# Fitting an antibody to alkylmercury lyase

The site on alkylmercury lyase from Pseudonocardia poses a problem of mixed chemistry. Its loops, helix and strands set apolar side chains and cysteines beside a histidine, serines and charged arginines. An antibody Fv must cover the apolar surface while leaving the polar groups access to water or to new partners.

Every structure and binding outcome here is computed by a model, not measured.

Target sequence: MRVELLVVPNCPHENVASQRLRQALDDAGHATTPVEVRTMTAEAVAGTPEFAGSPTILLDGVDPFAEHATGPGAFSCRVYRCEAGLSGAPSTEQLRQVLRR

Starting Fv: VH: EVQLVESGPALVKPTQTLTLTCSFSGFSLNTNLAMASWIRQPPGKALEWLALIIYYRGEDYITYSSSLKTRLTISKDTSKSQVVLTMTNMDPVDTATYYCARSGQGFPFFSYAPDLWGRGTLVTVSS VL: QPVLTQPPSASGTPGQRVTISCSGSSSSLDFYIISWYQQVPGTAPKLLIYGNNRRPSGVPDRFSGSKSATSASLAISGLQSEDEADYYCAAEDLGGGQPLVFGGGTKLTVL

Folding the sequences together gives this model.
């Protein structure tokens, strides 16, 4: 399984998303699966339709949280609907759920 | 001009319910990711976050401080440009300056950090 | 949820560089986003740093923030007398529901 984390430069949610994703992967028995972090430029964002704002998570090239782009321009904020409210990254439990087959 | 102003009683007796109003101008709480929060500060003590209301895609999302959530209610009245906090069963330890605040809609990423604060209103709880 | 520990006081002389620390007690700060606030006595807090290291418009570049797995720091270079204030760190995005937890604050004195 290929796991990618797409972020804009200096995204404060990068480490939060990466740590939650690492924890969920370990819990799901994928302890050796690396998280491939990709830092997007404004130009790369424009050419990458699967990027739906920072952070975006792709599992085998597919976004399990299908979300809209937040607006026009080079960089956009992404928001996730979690059980406890809104967040700038998916919750660990949401990540565990999408990692279950 | 963008601003928030807190109003409410300066003095409340123990067991009474506190109602605070935040009147805002120069921005809307019906724009996507627009959010307002209440934060308090007992005299000489640290800041404590209380409640938040955020608009997202046609719905309001509300979060309360876990230790106080049974006593708190936040609501907004967009027709009056107001956010209201209600806190039940007031006690002398609830004596504090109460602030309303806005979190910045102009940040390049999602953040709860309050970028604009009201001047605060002191509420004293005394018998 | 984290307890954010700050030194209760700090001091420096004009022109010096001062750092104020903020450390978590129970888990890595990699799970949180840090912001910093200045409160001049008798006034409302003012946002200095959000998103770990970003300055909002109007905050001088002599204020900077940084974060590691174990602590966050606010640095003030070129210390000025008007920097005498209380400084608070806060952690946000606490597992998808708790927006903010504040540290206990640090009183900065400019000598």
């Amino acid at each position: 399984m290929r796991v990618e984390l797409l972020v804009v430069p200096n995204c404060p949610h990068e480490n939060v998303a990466s740590q939650r994703l690492r924890q969920a992967l370990d819990d799901a028995g994928h302890a050796t699966t690396p998280v491939e972090v990709r830092t997007m430029t404004a130009e790369a964002v424009a050419g990458t339709p699967e990027f739906a704002g920072s952070p975006t998570i792709l599992l085998d090239g597919v976004d399990p949280f299908a979300e809209h782009a937040t607006g026009p321009g080079a960089f956009s904020c992404r928001v996730y609907r979690c059980e406890a409210g809104l967040s700038g990254a998916p919750s660990t439990e949401q990540l565990r759920q999408v990692l279950r087959r | 001009e963008v601003q928030l102003v807190e109003s409410g009683p300066a003095l409340v007796k123990p067991t009474q319910t506190l109602t605070l109003t935040c009147s805002f101008s120069g921005f809307s709480l019906n724009t996507n990711l627009a959010m307002a929060s209440w934060i308090r500060q007992p005299p000489g003590k640290a800041l404590e976050w209380l409640a938040l209301i955020i608009y997202y895609r046609g719905e309001d999302y509300i979060t309360y401080s876990s230790s106080l959530k049974t006593r708190l209610t936040i609501s907004k009245d967009t027709s009056k440009s107001q956010v209201v906090l209600t806190m039940t069963n007031m006690d002398p330890v609830d004596t504090a300056t109460y602030y309303c605040a806005r979190s910045g809609q102009g940040f390049p990423f999602f953040s709860y950090a309050p970028d604009l604060w009201g001047r605060g209103t002191l509420v004293t709880v005394s018998s | 949820q984290p307890v954010l520990t700050q030194p209760p006081s700090a001091s420096g002389t004009p022109g010096q560089r001062v750092t104020i620390s903020c450390s978590g007690s129970s888990s890595s700060l990699d799970f949180y986003i840090i912001s910093w606030y200045q409160q001049v006595p008798g006034t409302a807090p003012k946002l200095l740093i959000y998103g770990n290291n970003r300055r909002p418009s109007g905050v001088p570049d002599r204020f900077s923030g940084s974060k590691s797995a174990t602590s966050a720091s606010l640095a003030i270079s070129g210390l000025q007398s008007e920097d005498e204030a209380d400084y608070y760190c806060a952690a946000e995005d606490l597992g998808g529901g708790q927006p903010l937890v504040f540290g206990g604050g640090t009183k900065l004195t400019v000598l």

Numbering runs sequentially along each chain and follows no antibody scheme. Each design modifies the working design, meaning the best so far, and is compared with it.

## 1. Heavy-chain G106S

In the heavy-chain G106S mutant, predicted target binding is essentially preserved. Neither glycine nor serine makes a lasting target contact from this CDR-H3 position, so the added hydroxyl apparently has little to offer. The starting Fv remains the working design.

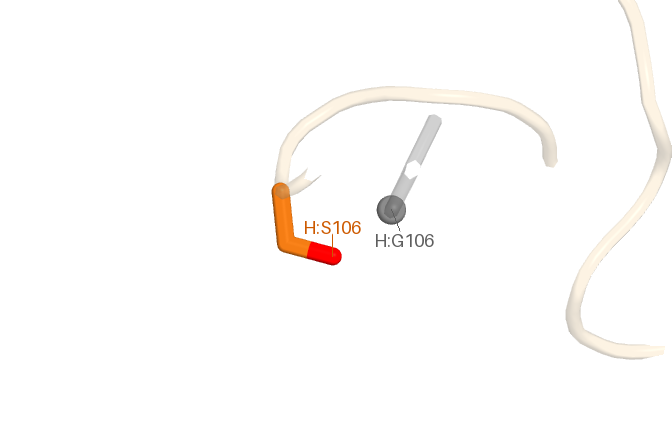
Heavy-chain G106S has no target residue near enough to draw; in the close-ups, old side chains are gray, new ones orange and target residues blue. These views use one predicted model apiece and draw its polar contacts as dashes; the text follows the consensus of the predictions, so the two can differ.

## 2. Heavy-chain I54Y and light-chain I33L

In the modelled complex, the variant with heavy-chain I54Y and light-chain I33L binds far less favorably than the working design. Originally, I54 in CDR-H2 rests against target L86, and I33 in CDR-L1 against target P12 and H13. The variant cannot be placed reliably on the target. Tyrosine's bulk or leucine's different branching could spoil the fit, but their effects cannot be separated. Both isoleucines stay.

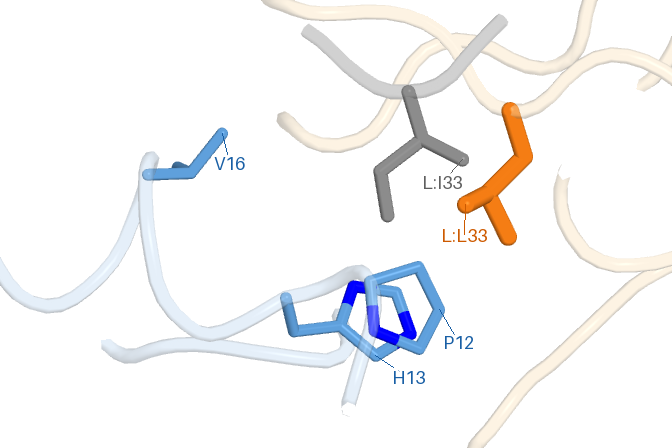
Light-chain I33L is shown with target P12, H13 and V16.

## 3. Heavy-chain F109G and light-chain Y32T

Per the model, heavy-chain F109G with light-chain Y32T probably lowers affinity. The F109 ring in CDR-H3 covers target P12, whereas glycine only grazes P12 and C77. Light-chain position 32 brushes target V16 with either residue.

The Fv shifts: light-chain I33 trades target P12 for V16, and light-chain F31 and R54 reach target Q23 and N10, respectively. Uncovering the apolar proline is a plausible cost, though Y32T may contribute. Neither substitution is kept.

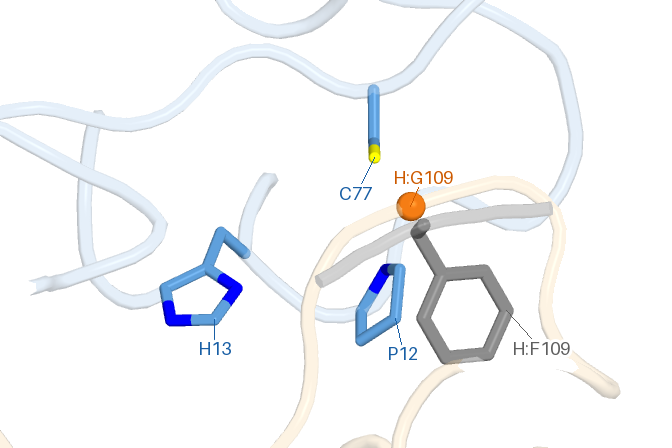
Heavy-chain F109G is shown with target P12, H13 and C77.

## 4. Light-chain G96F

The predicted outcome of light-chain G96F is a large improvement in target engagement. Glycine at this CDR-L3 position has no persistent contact, while phenylalanine lies across target C82, A84, G85 and S87. These small residues leave room for a broad ring to approach the backbone, which probably buries surface the antibody previously left unused. This variant becomes the working design.

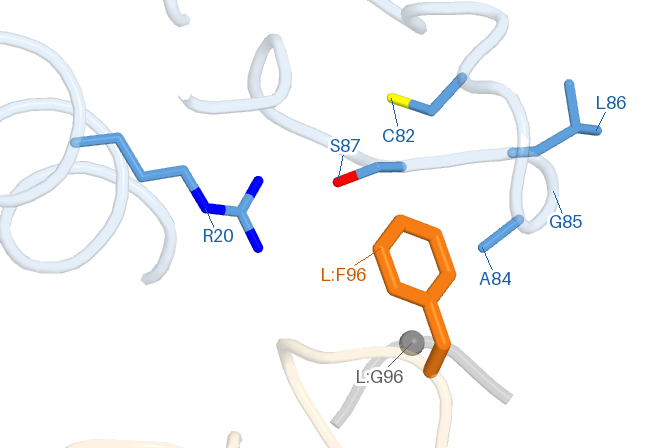
Light-chain G96F is shown with target R20, C82, A84, G85, L86 and S87, with the old binder laid onto the new pose.

## 5. Heavy-chain T31A and Y56V, light-chain S28D and P99T

The mutant combining heavy-chain T31A and Y56V with light-chain S28D and P99T shows enhanced predicted binding. Only position 56, in CDR-H2, touches the target consistently. Valine retains tyrosine's backbone hydrogen bond to target R81 and its contact with L86, and also nestles against R81.

Elsewhere, light-chain F96 extends its contacts to target R20 and S91, and light-chain Q98 gains a hydrogen bond to the target L86 backbone. Heavy-chain Y61 loses its hydrogen bond to R81. CDR-L3 may be better seated, but no single substitution can take the credit. All four enter the working design.

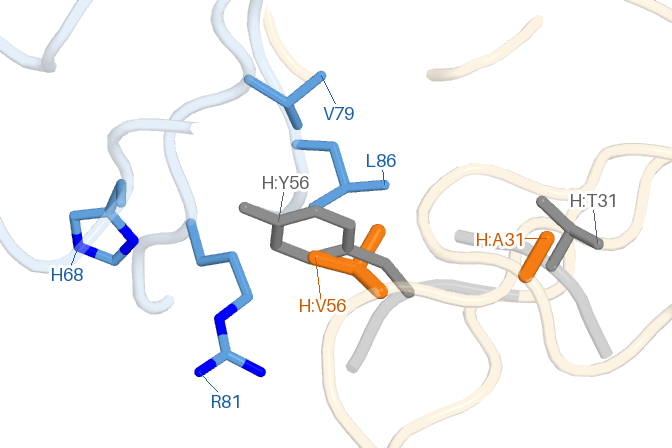
Heavy-chain Y56V and T31A are shown with target H68, V79, R81 and L86.

## 6. Heavy-chain F107L and F109Y, light-chain R54H and L94A

Modelled with the target, the variant carrying heavy-chain F107L and F109Y plus light-chain R54H and L94A binds less favorably. Position 107 skims target S76 and C77 either way. Y109 keeps target P12 but exchanges C11 for V8, H13 and S54.

In CDR-L2, H54 touches target N10 but lacks arginine's hydrogen bond to the P9 backbone. In CDR-L3, alanine gives up leucine's close fit against target H13 and V16. Either loss could outweigh the tyrosine's new contacts. The working design is unchanged.

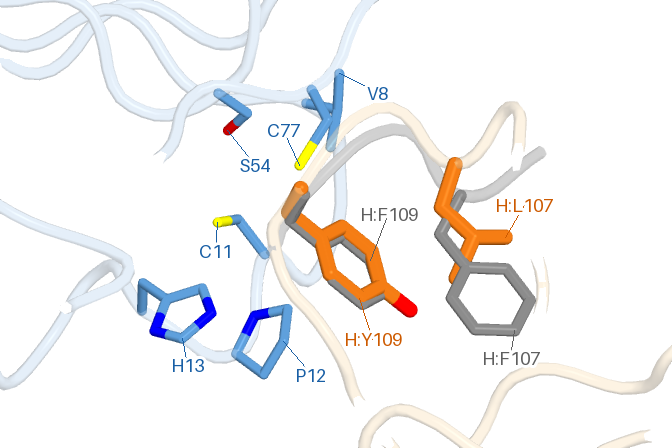
Heavy-chain F109Y and F107L are shown with target V8, C11, P12, H13, S54 and C77.

## 7. Heavy-chain F107Y and light-chain F31N

According to the model, heavy-chain F107Y with light-chain F31N probably boosts affinity. Residue 107 goes from grazing target S76 and C77 to grazing only C77, and light-chain residue 31 has no stable contact just before or after the change. Heavy-chain R57 even loses a hydrogen bond to the target H68 backbone. The contacts do not explain the gain. Both substitutions join the working design.

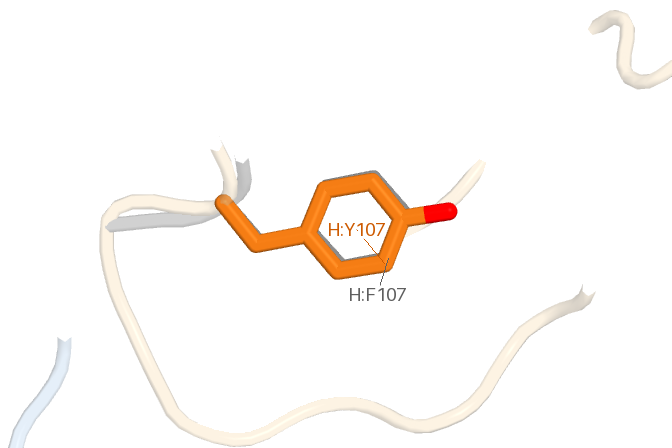
Heavy-chain F107Y is shown with no target residue close enough to draw.

## 8. Heavy-chain Y61T and F109L

For heavy-chain Y61T with F109L, the computed outcome is a large loss of engagement. Y61 in CDR-H2 leans on target R81 and L86; threonine keeps L86 and hydrogen-bonds to R81. F109 spans target V8, C11 and P12, but leucine reaches only P12.

Around target R81, heavy-chain E59 gains contact, V56 loses it, and the like-charged R57 moves away. These seemingly helpful polar changes may not repay the removal of two aromatic rings. Both substitutions are dropped.

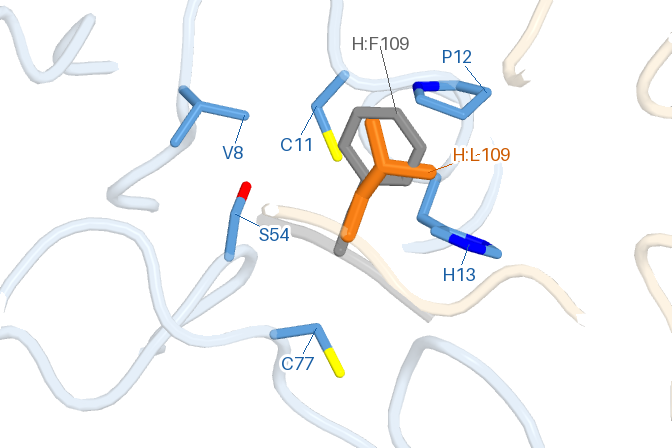
Heavy-chain F109L is shown with target V8, C11, P12, H13, S54 and C77.

## 9. Light-chain L94Y

In the light-chain L94Y mutant, predicted binding is greatly diminished. Leucine fits against both H13 and V16 on the target helix, while tyrosine holds only H13. Light-chain F96 also loses target R20 and S91, and heavy-chain V56 loses target R81. The larger, rigid side chain seems to unseat other parts of the interface. L94 stays.

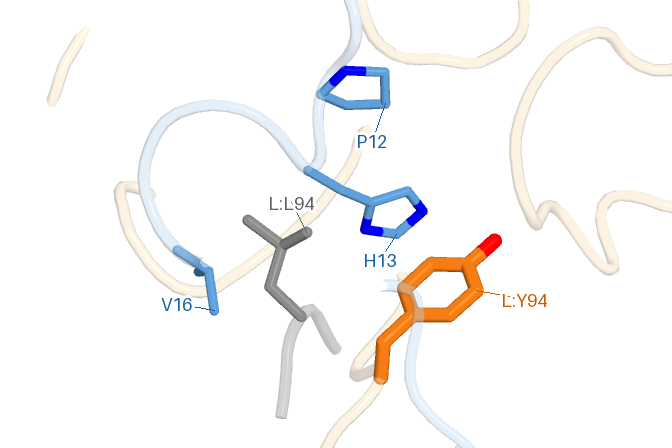
Light-chain L94Y is shown with target P12, H13 and V16.

## 10. Light-chain L94F

In the computed complex, the light-chain L94F variant binds far less favorably than the working design. Phenylalanine meets target P12 and H13 but abandons V16, and light-chain F96 again loses target R20. Since this ring has no hydroxyl, the likely difficulty for both aromatics is their size and flat shape. Leucine is retained.

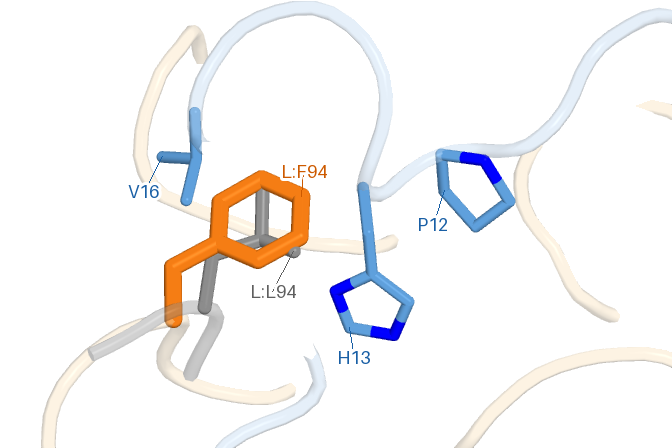
Light-chain L94F is shown with target P12, H13 and V16.

## 11. Light-chain Q98D

Per the model, light-chain Q98D probably lowers affinity. This CDR-L3 glutamine lies against target L86 and hydrogen-bonds to its backbone, whereas aspartate makes no lasting contact. Aspartate is shorter and lacks a side-chain hydrogen-bond donor, either of which could matter. Light-chain F96 also loses target S91, although heavy-chain Y61 regains its hydrogen bond to target R81. Q98 stays.

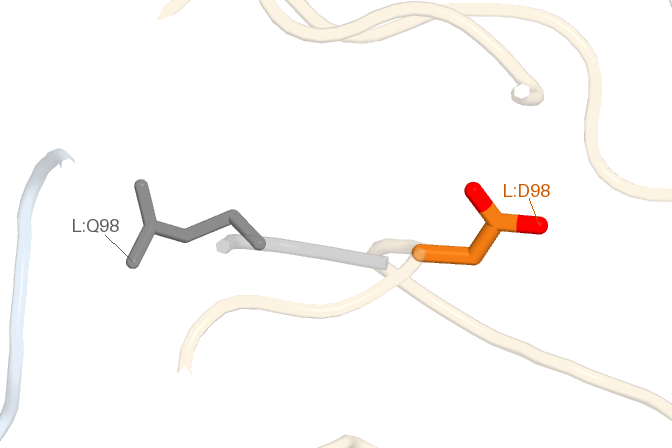
Light-chain Q98D is shown with the old binder laid onto the new pose and no target residue near enough to draw.

## 12. Heavy-chain F109G and light-chain L94W

The predicted result of heavy-chain F109G with light-chain L94W is a large loss. Glycine surrenders target V8, C11 and P12 and merely brushes S76 and C77. Tryptophan keeps target H13, exchanges V16 for S87 and G88, and forms backbone hydrogen bonds to R20 and S87.

The Fv moves, gaining heavy-chain contacts with target A69, T70 and G71. However, heavy-chain P108 leaves target V8, and heavy-chain F110 loses target L86 and its hydrogen bond to H13. The new contacts appear to be a poor trade for the old fit. Neither substitution is kept.

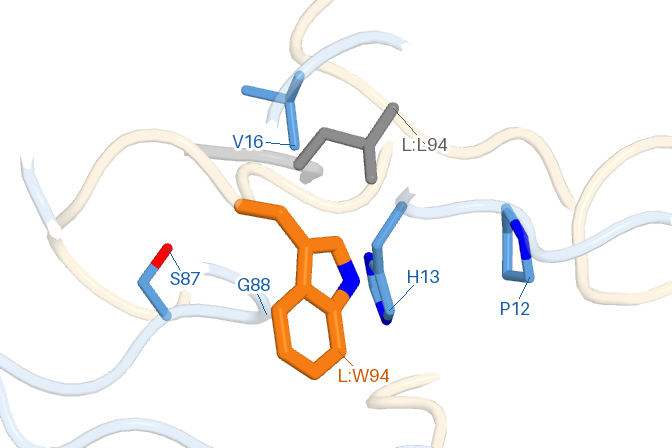
Light-chain L94W is shown with target P12, H13, V16, S87 and G88.

## 13. Heavy-chain L33K

The heavy-chain L33K mutant has diminished predicted binding. Leucine in CDR-H1 touches target V79. Lysine keeps that contact, lies against C77, and adds hydrogen bonds to S76 and the C77 backbone. The added contacts do not account for a loss; one possibility is that neutral partners fail to repay the cost of stripping water from lysine's charge. L33 remains.

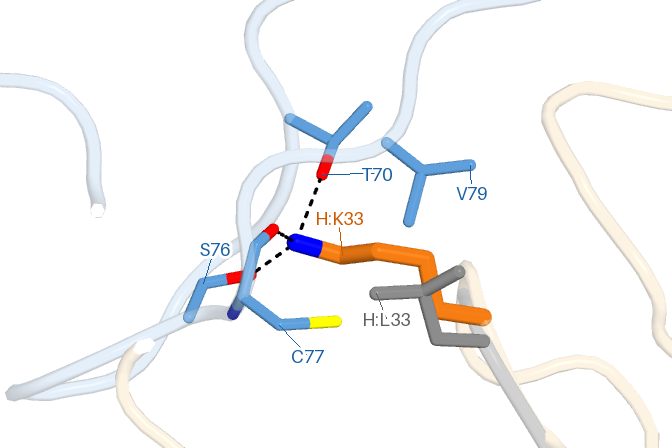
Heavy-chain L33K is shown with target T70, S76, C77 and V79.

## 14. Heavy-chain Y107R and F110G

In the model, the variant with heavy-chain Y107R and F110G binds far less favorably. Y107 has only a glancing contact with target C77. F110, in CDR-H3, sits among target H13, V79, L86, S87 and G88, with its backbone hydrogen-bonded to H13. The variant has no dependable bound arrangement. Removing that ring is the likelier cause, but the new charge may contribute. The working design stands.

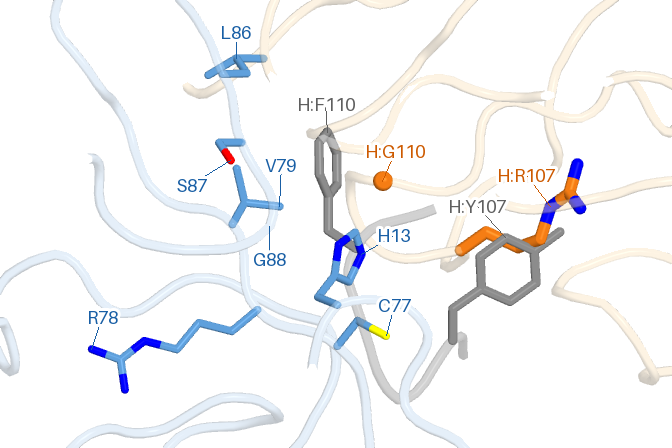
Heavy-chain F110G and Y107R are shown with target H13, C77, R78, V79, L86, S87 and G88.

## 15. Heavy-chain F110I

The model suggests that heavy-chain F110I probably lowers affinity. Isoleucine preserves the backbone hydrogen bond and the contacts with target H13 and V79, and adds C77, but falls short of L86, S87 and G88. Heavy-chain P108 gains a hydrogen bond between its backbone and that of target S54. Hydrophobicity alone seems insufficient here without the ring's reach, and F110 stays.

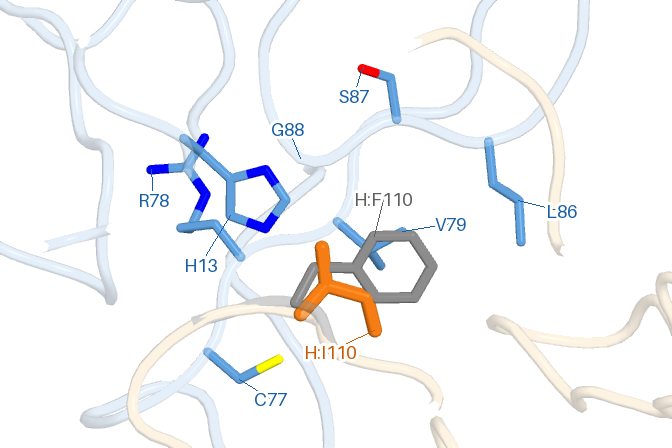
Heavy-chain F110I is shown with target H13, C77, R78, V79, L86, S87 and G88.

## 16. Light-chain F96V

The computed outcome of light-chain F96V is a loss of engagement. Valine still touches target A84 and G85 but gives up R20, C82, S87 and S91. Together with the earlier glycine comparison, this suggests that the patch rewards broad coverage. F96 is retained.

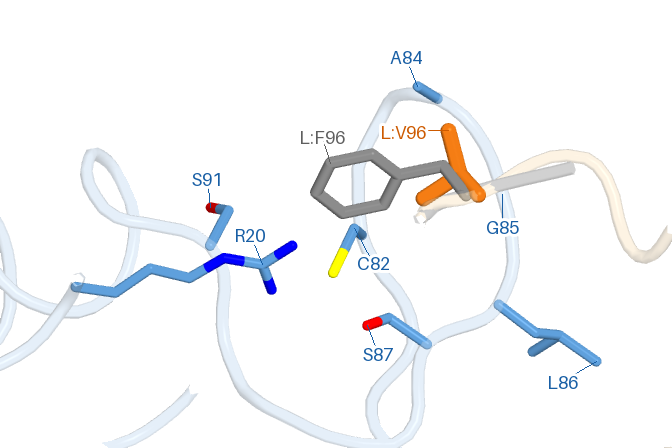
Light-chain F96V is shown with target R20, C82, A84, G85, L86, S87 and S91.

## What this target wants from a binder

The best design overall is design 7, which has a confidently modelled interface and is predicted to bind far better than the start. It carries heavy-chain T31A, Y56V and F107Y, and light-chain S28D, F31N, G96F and P99T.

Final Fv: VH: EVQLVESGPALVKPTQTLTLTCSFSGFSLNANLAMASWIRQPPGKALEWLALIIYVRGEDYITYSSSLKTRLTISKDTSKSQVVLTMTNMDPVDTATYYCARSGQGYPFFSYAPDLWGRGTLVTVSS VL: QPVLTQPPSASGTPGQRVTISCSGSSSDLDNYIISWYQQVPGTAPKLLIYGNNRRPSGVPDRFSGSKSATSASLAISGLQSEDEADYYCAAEDLGFGQTLVFGGGTKLTVL

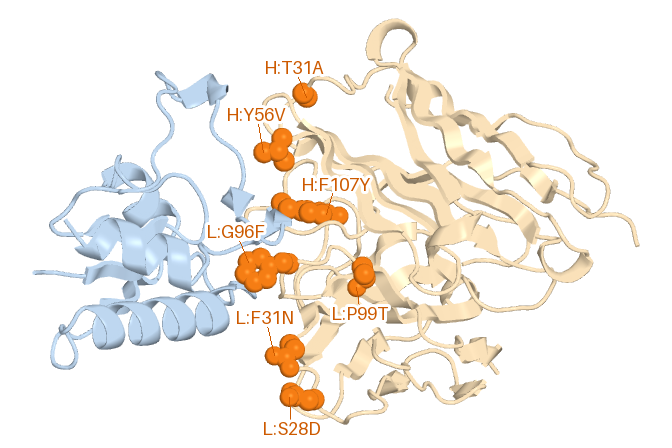
The final complex is shown with the target pale blue, the binder pale orange and side chains that differ from the start as orange spheres.

The predictions favor broad aromatic rings at heavy-chain 110, between target H13, V79 and L86–G88, and at light-chain 96, across target C82, A84, G85 and S87. They favor leucine at light-chain 94 against target H13 and V16, leucine at heavy-chain 33 beside target V79, and glutamine at light-chain 98 to hydrogen-bond with the target L86 backbone.

Support is less direct for residues changed only in combination. Heavy-chain F109 and light-chain I33 cover target P12, while heavy-chain I54, V56 and Y61 gather around target L86. At the polar edges, light-chain R54 hydrogen-bonds to the target P9 backbone, and heavy-chain E59, never substituted, forms a salt bridge with target R81.

The predictions argue against shrinking the rings at heavy-chain 110 or light-chain 96, placing an aromatic at light-chain 94, and introducing lysine at heavy-chain 33 or aspartate at light-chain 98. On this surface they favor side chains that fit closely without displacing their neighbors, and extra hydrogen bonds are no guarantee of a gain.